# Side-chain swaps in a nanobody designed against a RelE/ParE family toxin

## The starting design

The starting design was a nanobody directed at a type II toxin-antitoxin system RelE/ParE family toxin from Chloroflexota. All structures and binding changes described here are a computational model's predictions rather than observations.

Target sequence: MAYRVELLRTAAKELERLPTEAKQAVRRAIAALADDPRPRGSRKLAGGHDYYRIRIGDDRVLYEVRARQVLVLLIAVGHRRDIYR

Starting binder: QVQLQESGGGLVQAGGSLRLSCAASGTFLNILSMGWYRQAPGKEREFVATIIDDDDTDYADSVKGRFTISRDNAKNTVYLQMNSLKPEDTAVYYCAVSVLQRGRIVGPTSYWGQGTQVTVSS

Computed backbone of the complex, before any changes:
């Protein structure tokens, strides 16, 4: 079953600020989450909730999997030096 | 509410080492990142190091190779091993955390601990 992928407004703005090639790579990874919300190389973040991170080069995508709603919600997108600070 | 307790600061000679600790407690369970910032007298607070989970780390260029951040997720505790200390490392070191709440990142700029003084003598 395909997940619906939505972005928080802030995550959408962050995605648009990426350089063109990075933006395209991140968009492909985000689109793939619809078919597989826990792809190889994803990591579940600590804390007992369904928050995940994927790495695309120096960029990170943070998202939540809401399995009951069949929804992936993108929380943040950005360079690792920016997104953690 | 997040409560942060830093410890491990002190006075050390140049070339020496210190290990800082910070325990996070409160009603939150979704800590995204834990990290350290520092503020020297007359300067702005600056980033030192951050860790997500136990392996996704980043460091300020000025401390790379000398400082190591680590985290014990079971204790919600972050550590900063500070080696090869220089007088320029003298500062108050602040622990900070970012949390995921209701689909949003909160912190680290919202609230800090009281800090722990590190003084490196020449």
């Amino acid at each position: 079953m395909a997940y619906r992928v939505e972005l928080l407004r802030t995550a959408a703005k962050e995605l648009e600020r990426l350089p063109t090639e990075a933006k395209q790579a991140v968009r492909r990874a985000i689109a793939a989450l619809a078919d597989d919300p826990r792809p190889r190389g994803s990591r579940k973040l600590a804390g007992g909730h369904d928050y995940y991170r994927i790495r695309i080069g120096d960029d990170r995508v943070l998202y939540e999997v809401r399995a009951r709603q069949v929804l992936v919600l993108l929380i943040a997108v950005g360079h690792r030096r920016d997104i953690y600070r | 509410q997040v409560q942060l307790q830093e410890s491990g600061g002190g006075l050390v000679q140049a070339g020496g080492s210190l290990r800082l600790s910070c325990a996070a407690s409160g009603t939150f369970l979704n800590i995204l990142s834990m990290g350290w910032y520092r503020q020297a007298p007359g300067k702005e607070r600056e980033f030192v190091a951050t860790i997500i989970d136990d392996d996704d780390t980043d460091y300020a260029d000025s401390v790379k190779g000398r400082f190591t951040i680590s985290r014990d997720n079971a204790k919600n505790t972050v550590y900063l091993q500070m080696n090869s200390l220089k007088p320029e490392d003298t500062a108050v070191y602040y622990c900070a955390v970012s949390v995921l709440q209701r689909g949003r990142i909160v912190g680290p700029t919202s609230y800090w601990g009281q800090g722990t003084q590190v003084t490196v003598s020449s």

Residues are numbered sequentially along each chain, not by an antibody scheme.

The binder's acidic CDR2 faced a cluster of target arginines, with Asp54, Asp55, Asp56 and Asp58 forming salt bridges to Arg43, Arg55, Arg60, Arg81 and Arg85. Binder Leu32, Leu100 and Ile105 covered a strand surface formed by target Tyr51, Leu62 and Ile75, while binder Ile52 and Pro108 met the target's terminal Tyr84 and Arg85. Each step was compared with the template, meaning the best design up to that point.

## I52L

Ile52, in the binder's CDR2, rested against target Tyr84. Per the model, I52L probably boosted affinity, and it became the template. Leucine reached target Arg80 as well as Tyr84, and binder Asp54 exchanged target Arg43 for Arg53 and Arg60. Moving the branch point away from the backbone may have let the loop settle better among the arginines.

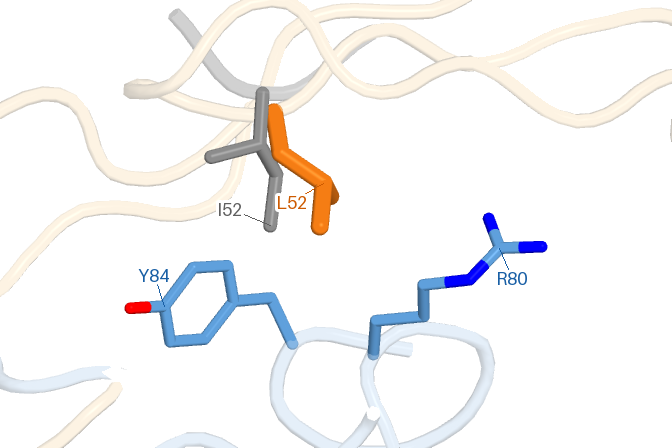
I52L beside target Arg80 and Tyr84, with the old binder laid onto the new pose (old side chain gray, new one orange, target residues blue). Throughout, dashed lines are the polar contacts of just the one model drawn; the description keeps to bonds found in a majority of the models.

## L100M

Binder Leu100, in CDR3, lay against target Tyr51 and Leu62. If tested, L100M should come out about level with the template, which was retained. Methionine kept both contacts and extended to target Ile75. This greasy surface apparently accepted either aliphatic side chain, with no reward for the extra reach.

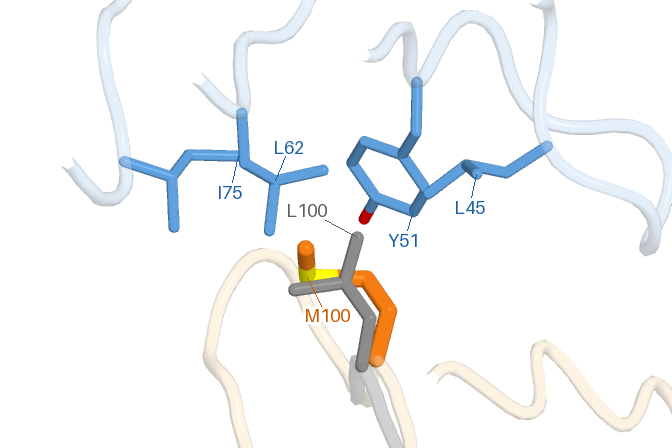
L100M with target Leu45, Tyr51, Leu62 and Ile75.

## T57I/L100H

Binder Thr57, in CDR2, only grazed target Arg80, while Leu100 covered target Tyr51 and Leu62. The predicted change in binding for T57I/L100H was a large decrease, and the pair was dropped. The complex could not be placed reliably, so new contacts were unknown. A polar histidine may have suited the hydrophobic patch poorly, but the swaps were not separated.

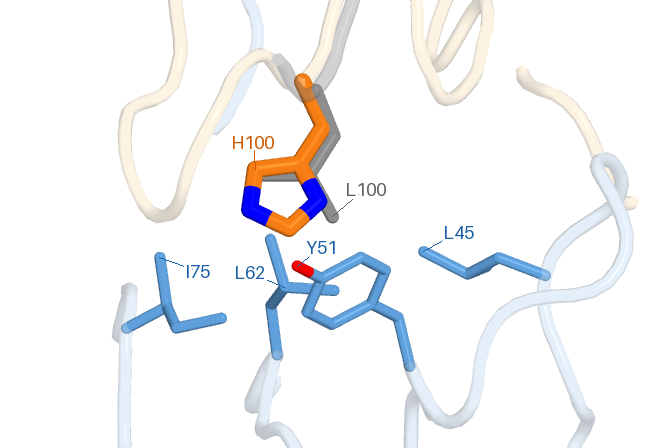
The L100H swap with target Leu45, Tyr51, Leu62 and Ile75.

## D53T

Asp53, in the binder's CDR2, formed a salt bridge with target Arg53. According to the model, D53T probably lowered affinity, and the template stood. The resulting pose was too uncertain to interpret. Threonine is neutral, so loss of the charge pairing was a plausible cause.

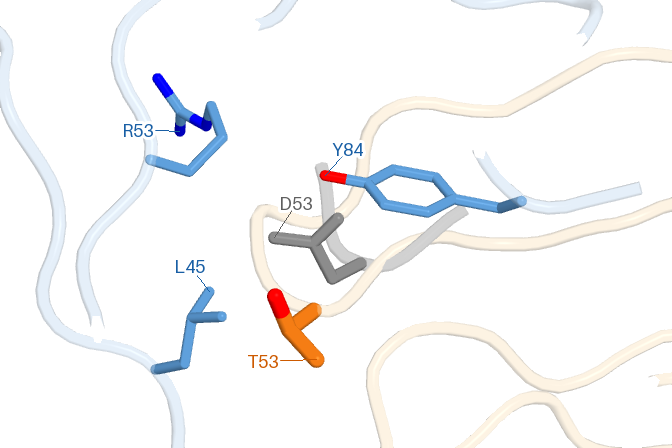
D53T with target Leu45, Arg53 and Tyr84.

## L52F

Binder Leu52 sat against target Arg80 and Tyr84. In a test, L52F would be expected to fall behind the template, and it was not kept. The ring retained both partners and added target Arg81, but binder Ser33 lost touch with Tyr84. Since leucine had outperformed isoleucine as well, the site seemed to select for shape rather than bulk.

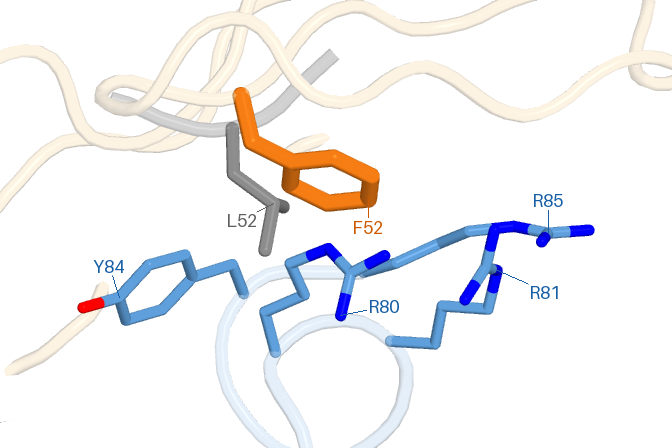
L52F with target Arg80, Arg81, Tyr84 and Arg85.

## L29M/D53G

Binder Leu29, in CDR1, brushed target Ala46 and Gly47, and Asp53 paired with target Arg53. Computed binding decreased with L29M/D53G, leaving the template unchanged. Neither new residue held a lasting contact, and the binder shifted, with its Leu32 leaving target Tyr84 and its Asp54 leaving Arg53. This fitted a need for the Asp53 salt bridge, although the methionine may have contributed.

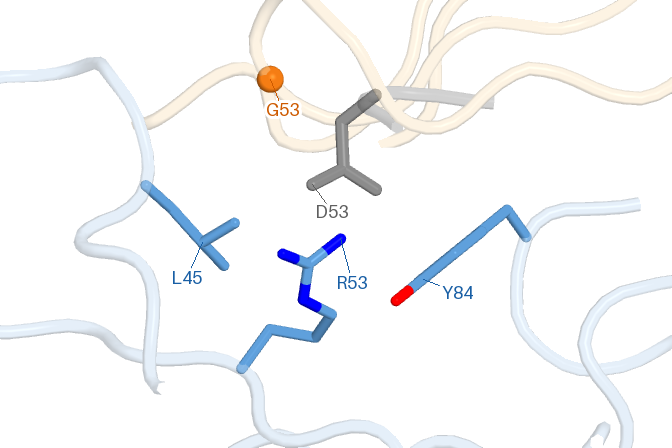
The D53G swap with target Leu45, Arg53 and Tyr84.

## L29D

Binder Leu29 made only glancing contact with target Ala46 and Gly47. Per the model, L29D probably raised affinity by a wide margin, and it was carried forward. Aspartate nestled against target His49 and Tyr51 and hydrogen-bonded to both. Neighboring binder Asn30 gained contact with target Leu45 and a hydrogen bond to the Ala46 backbone. Replacing an underused hydrophobic group with a short acceptor likely anchored CDR1.

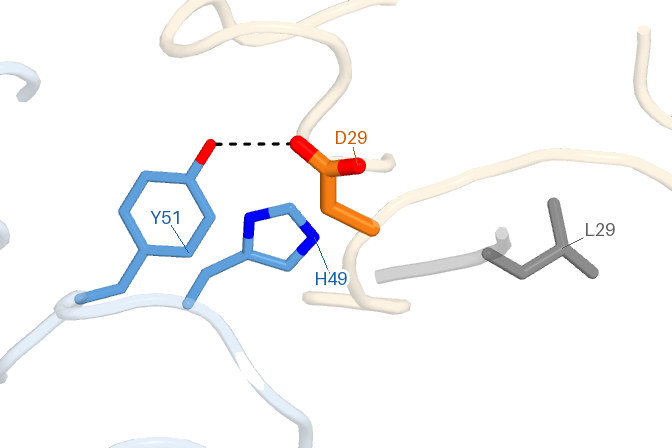
L29D with target His49 and Tyr51, the old binder laid onto the new pose.

## D29F

Binder Asp29 was hydrogen-bonded to target His49 and Tyr51. If tested, D29F should come out far behind the template, so aspartate stayed. Phenylalanine found no stable partner, and binder Leu100 and Ile105 both lost target Ile75. The two target rings apparently offered more as hydrogen-bond partners than as surfaces for stacking.

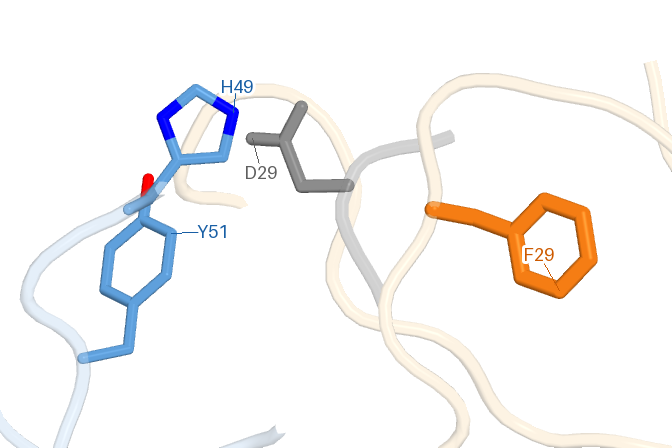
D29F with target His49 and Tyr51.

## P108S

Pro108, in the binder's CDR3, leaned on target Arg85. The predicted effect of P108S was a large drop in binding, and it was discarded. Serine made no persistent contact, and the easing of a like-charge approach between binder Lys64 and target Arg81 did not compensate. Proline may have supplied both a nonpolar surface and a stiffer loop.

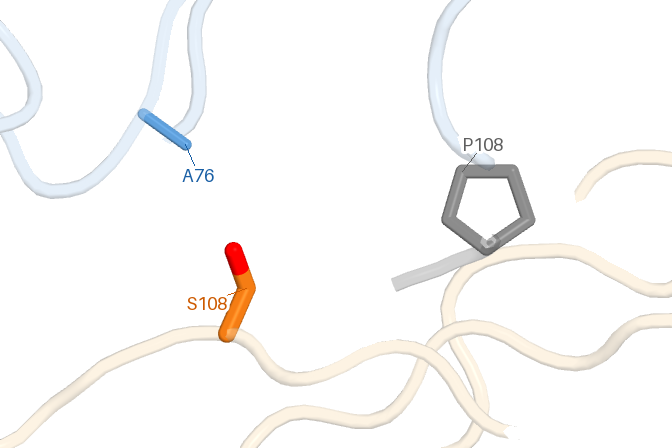
P108S with target Ala76, the old binder laid onto the new pose.

## R102L

Binder Arg102, in CDR3, skimmed target Tyr51. The model suggested that R102L probably left affinity about the same, and the template was retained. Leucine was just as loosely engaged with Tyr51. The side chain here seemed too peripheral for its charge to matter much.

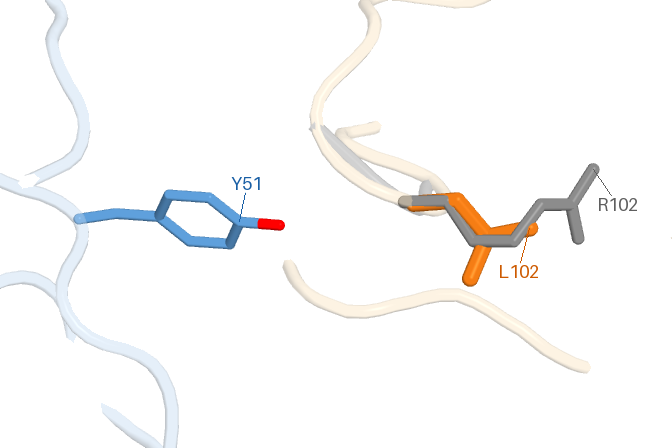
R102L with target Tyr51.

## L32Y

Leu32, in the binder's CDR1, touched target Leu62 and Tyr84. On testing, L32Y would be expected to trail the template badly, and it was set aside. Tyrosine added contacts with target Leu45 and Ile83, but binder Ser98 and Ile105 both lost Tyr84. The larger, more polar ring probably disturbed the fit around that target residue.

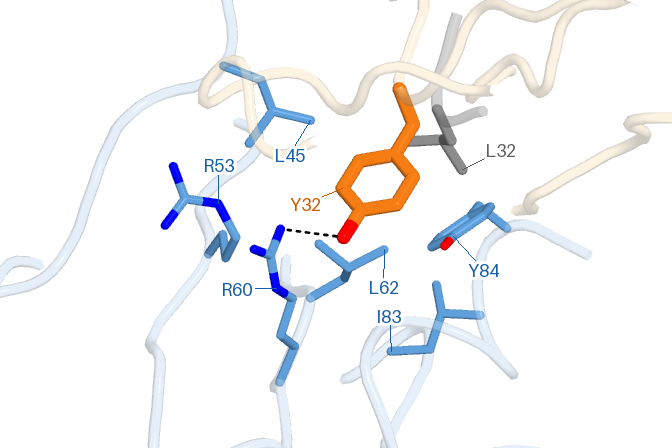
L32Y with target Leu45, Arg53, Arg60, Leu62, Ile83 and Tyr84.

## N30Y/I105V

Binder Asn30, in CDR1, touched target Leu45 and hydrogen-bonded to the Ala46 backbone, while Ile105, in CDR3, met target Ile75 and Tyr84. Predicted binding increased with N30Y/I105V, which became the template. Tyrosine lay against Leu45 and Ala46 without the hydrogen bond, and valine kept only Tyr84. Broader coverage of the nonpolar loop or a less crowded CDR3 could explain the gain, as neither swap was tried alone.

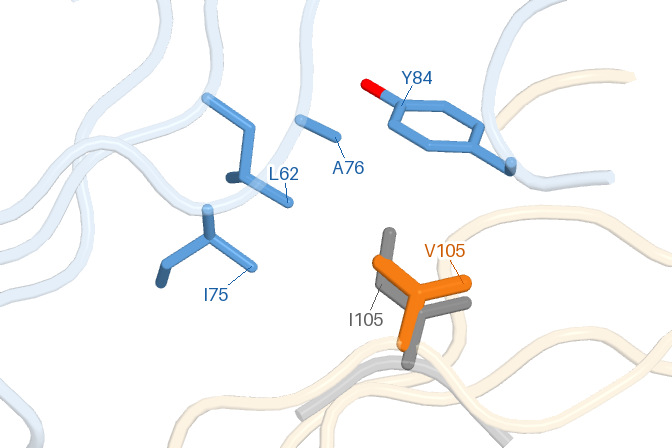
The I105V swap with target Leu62, Ile75, Ala76 and Tyr84.

## G103L

Gly103, in the binder's CDR3, hydrogen-bonded through its backbone to target Tyr51. Per the model, G103L probably weakened affinity, and glycine was kept. Leucine touched target Tyr51, Glu64 and Ile75, but the hydrogen bond disappeared, binder Leu100 lost Ile75, and binder Arg104 lost target Leu8. The added side chain likely pushed the loop out of a close fit that glycine allowed.

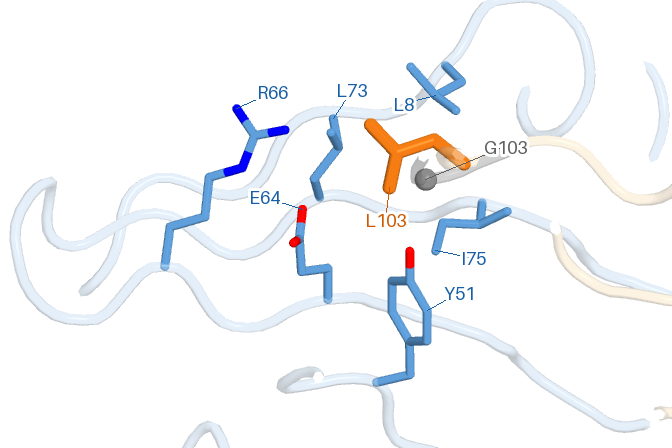
G103L with target Leu8, Tyr51, Glu64, Arg66, Leu73 and Ile75.

## D56Y/D58Q

In the binder's CDR2, Asp56 formed salt bridges with target Arg60 and Arg80, and Asp58 with target Arg81. If tested, D56Y/D58Q should come out roughly even with the template, which stayed in place. Tyrosine lay along Arg80 and Arg81, while glutamine touched Arg81 and hydrogen-bonded to target Arg85. These neutral contacts may have offset the lost salt bridges, or the bridges may have been worth little.

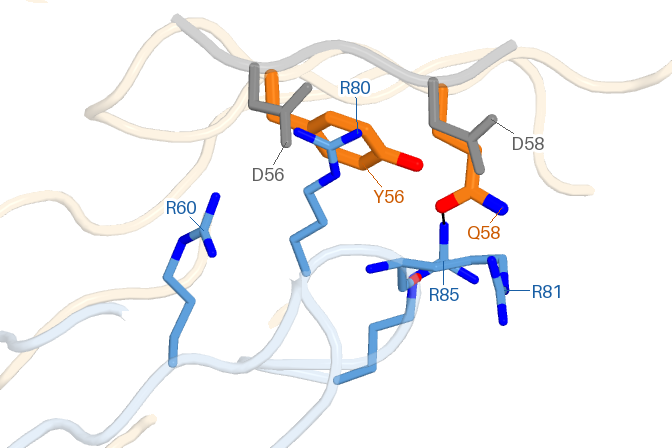
D56Y/D58Q with target Arg60, Arg80, Arg81 and Arg85.

## T109S

Binder Thr109, in CDR3, had no consistent contact with the target. Computed binding was essentially unchanged by T109S, and the swap was not adopted. Serine likewise stayed off the interface, where removing a methyl group would be expected to matter little.

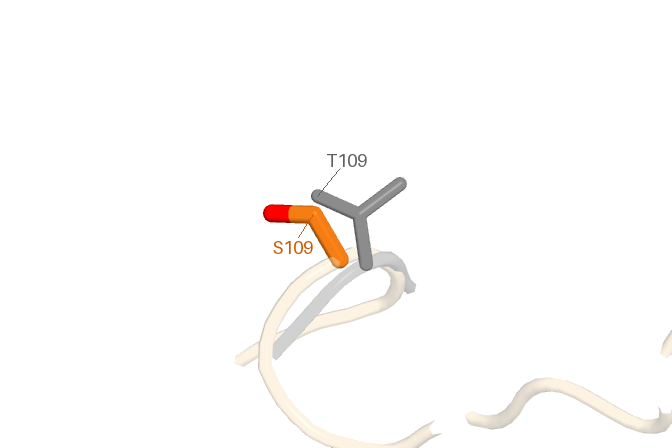
T109S, with no target residue close enough to be drawn.

## D56S

Binder Asp56 paired with target Arg60 and Arg80. According to the model, D56S probably did not alter affinity appreciably, so the template held. Serine hydrogen-bonded to Arg80 in place of the salt bridges. Together with D56Y/D58Q, this suggested that the charge at position 56 was dispensable, perhaps because binder Asp54 also paired with Arg60.

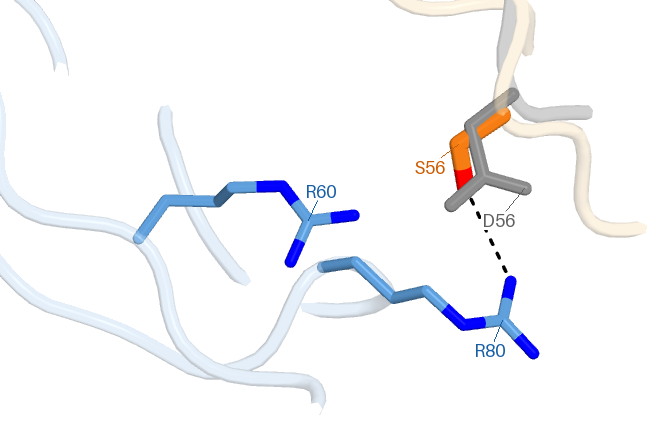
D56S with target Arg60 and Arg80.

## D29L/G103R

Binder Asp29 hydrogen-bonded to target His49 and Tyr51, and the backbone of binder Gly103 to Tyr51. In a test, D29L/G103R would be expected to finish far behind the template, and it was not taken up. Leucine only brushed target Ala46, His49 and Tyr51, arginine found no lasting partner, and the binder shifted, losing the bond from its Ser98 to the target's Tyr84 backbone. Both swaps removed hydrogen bonds to Tyr51, and earlier steps suggested that either could have been costly.

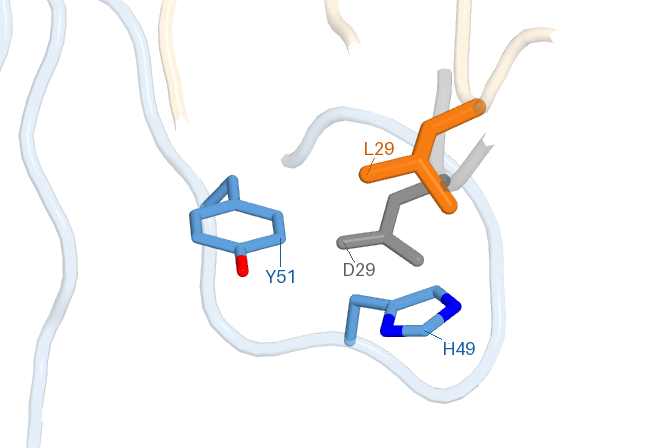
The D29L swap with target His49 and Tyr51.

## The final design

The best design carried L29D/N30Y/I52L/I105V. Its predicted binding was far better than that of the starting design, and its interface was modelled with confidence.

Final binder: QVQLQESGGGLVQAGGSLRLSCAASGTFDYILSMGWYRQAPGKEREFVATILDDDDTDYADSVKGRFTISRDNAKNTVYLQMNSLKPEDTAVYYCAVSVLQRGRVVGPTSYWGQGTQVTVSS

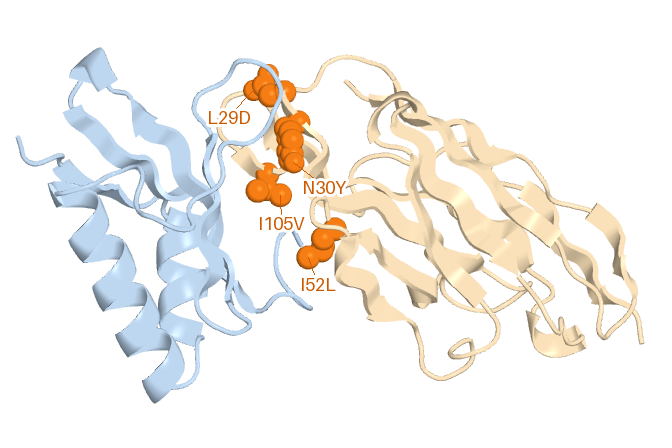
The whole final complex, with the target pale blue, the binder pale orange and the side chains that differ from the start as orange spheres.

## What this target wants from a binder

The predictions favored a short hydrogen-bond acceptor, aspartate, at binder position 29, facing target His49 and Tyr51. Leucine and phenylalanine both fared much worse there. Glycine was preferred at binder position 103, where the backbone bonded to the same tyrosine.

Across target Leu62, Ile75 and Tyr84, the model favored moderately sized aliphatic side chains, with leucine at binder positions 32 and 52 and leucine or methionine at 100. Binder Pro108, against target Arg85, was worth preserving, and Tyr30 and Val105 were favored as a pair.

Among the binder acids facing the target's arginines, Asp53 appeared to need its charge, whereas Asp56 could be neutralized alone or together with Asp58. Binder positions 102 and 109 tolerated the swaps tried. The predictions argued against aromatic rings at 29, 32 and 52 and against bulk at 103. At 32, 52 and 103, larger side chains touched more of the target but cost their neighbors contacts and lowered predicted affinity.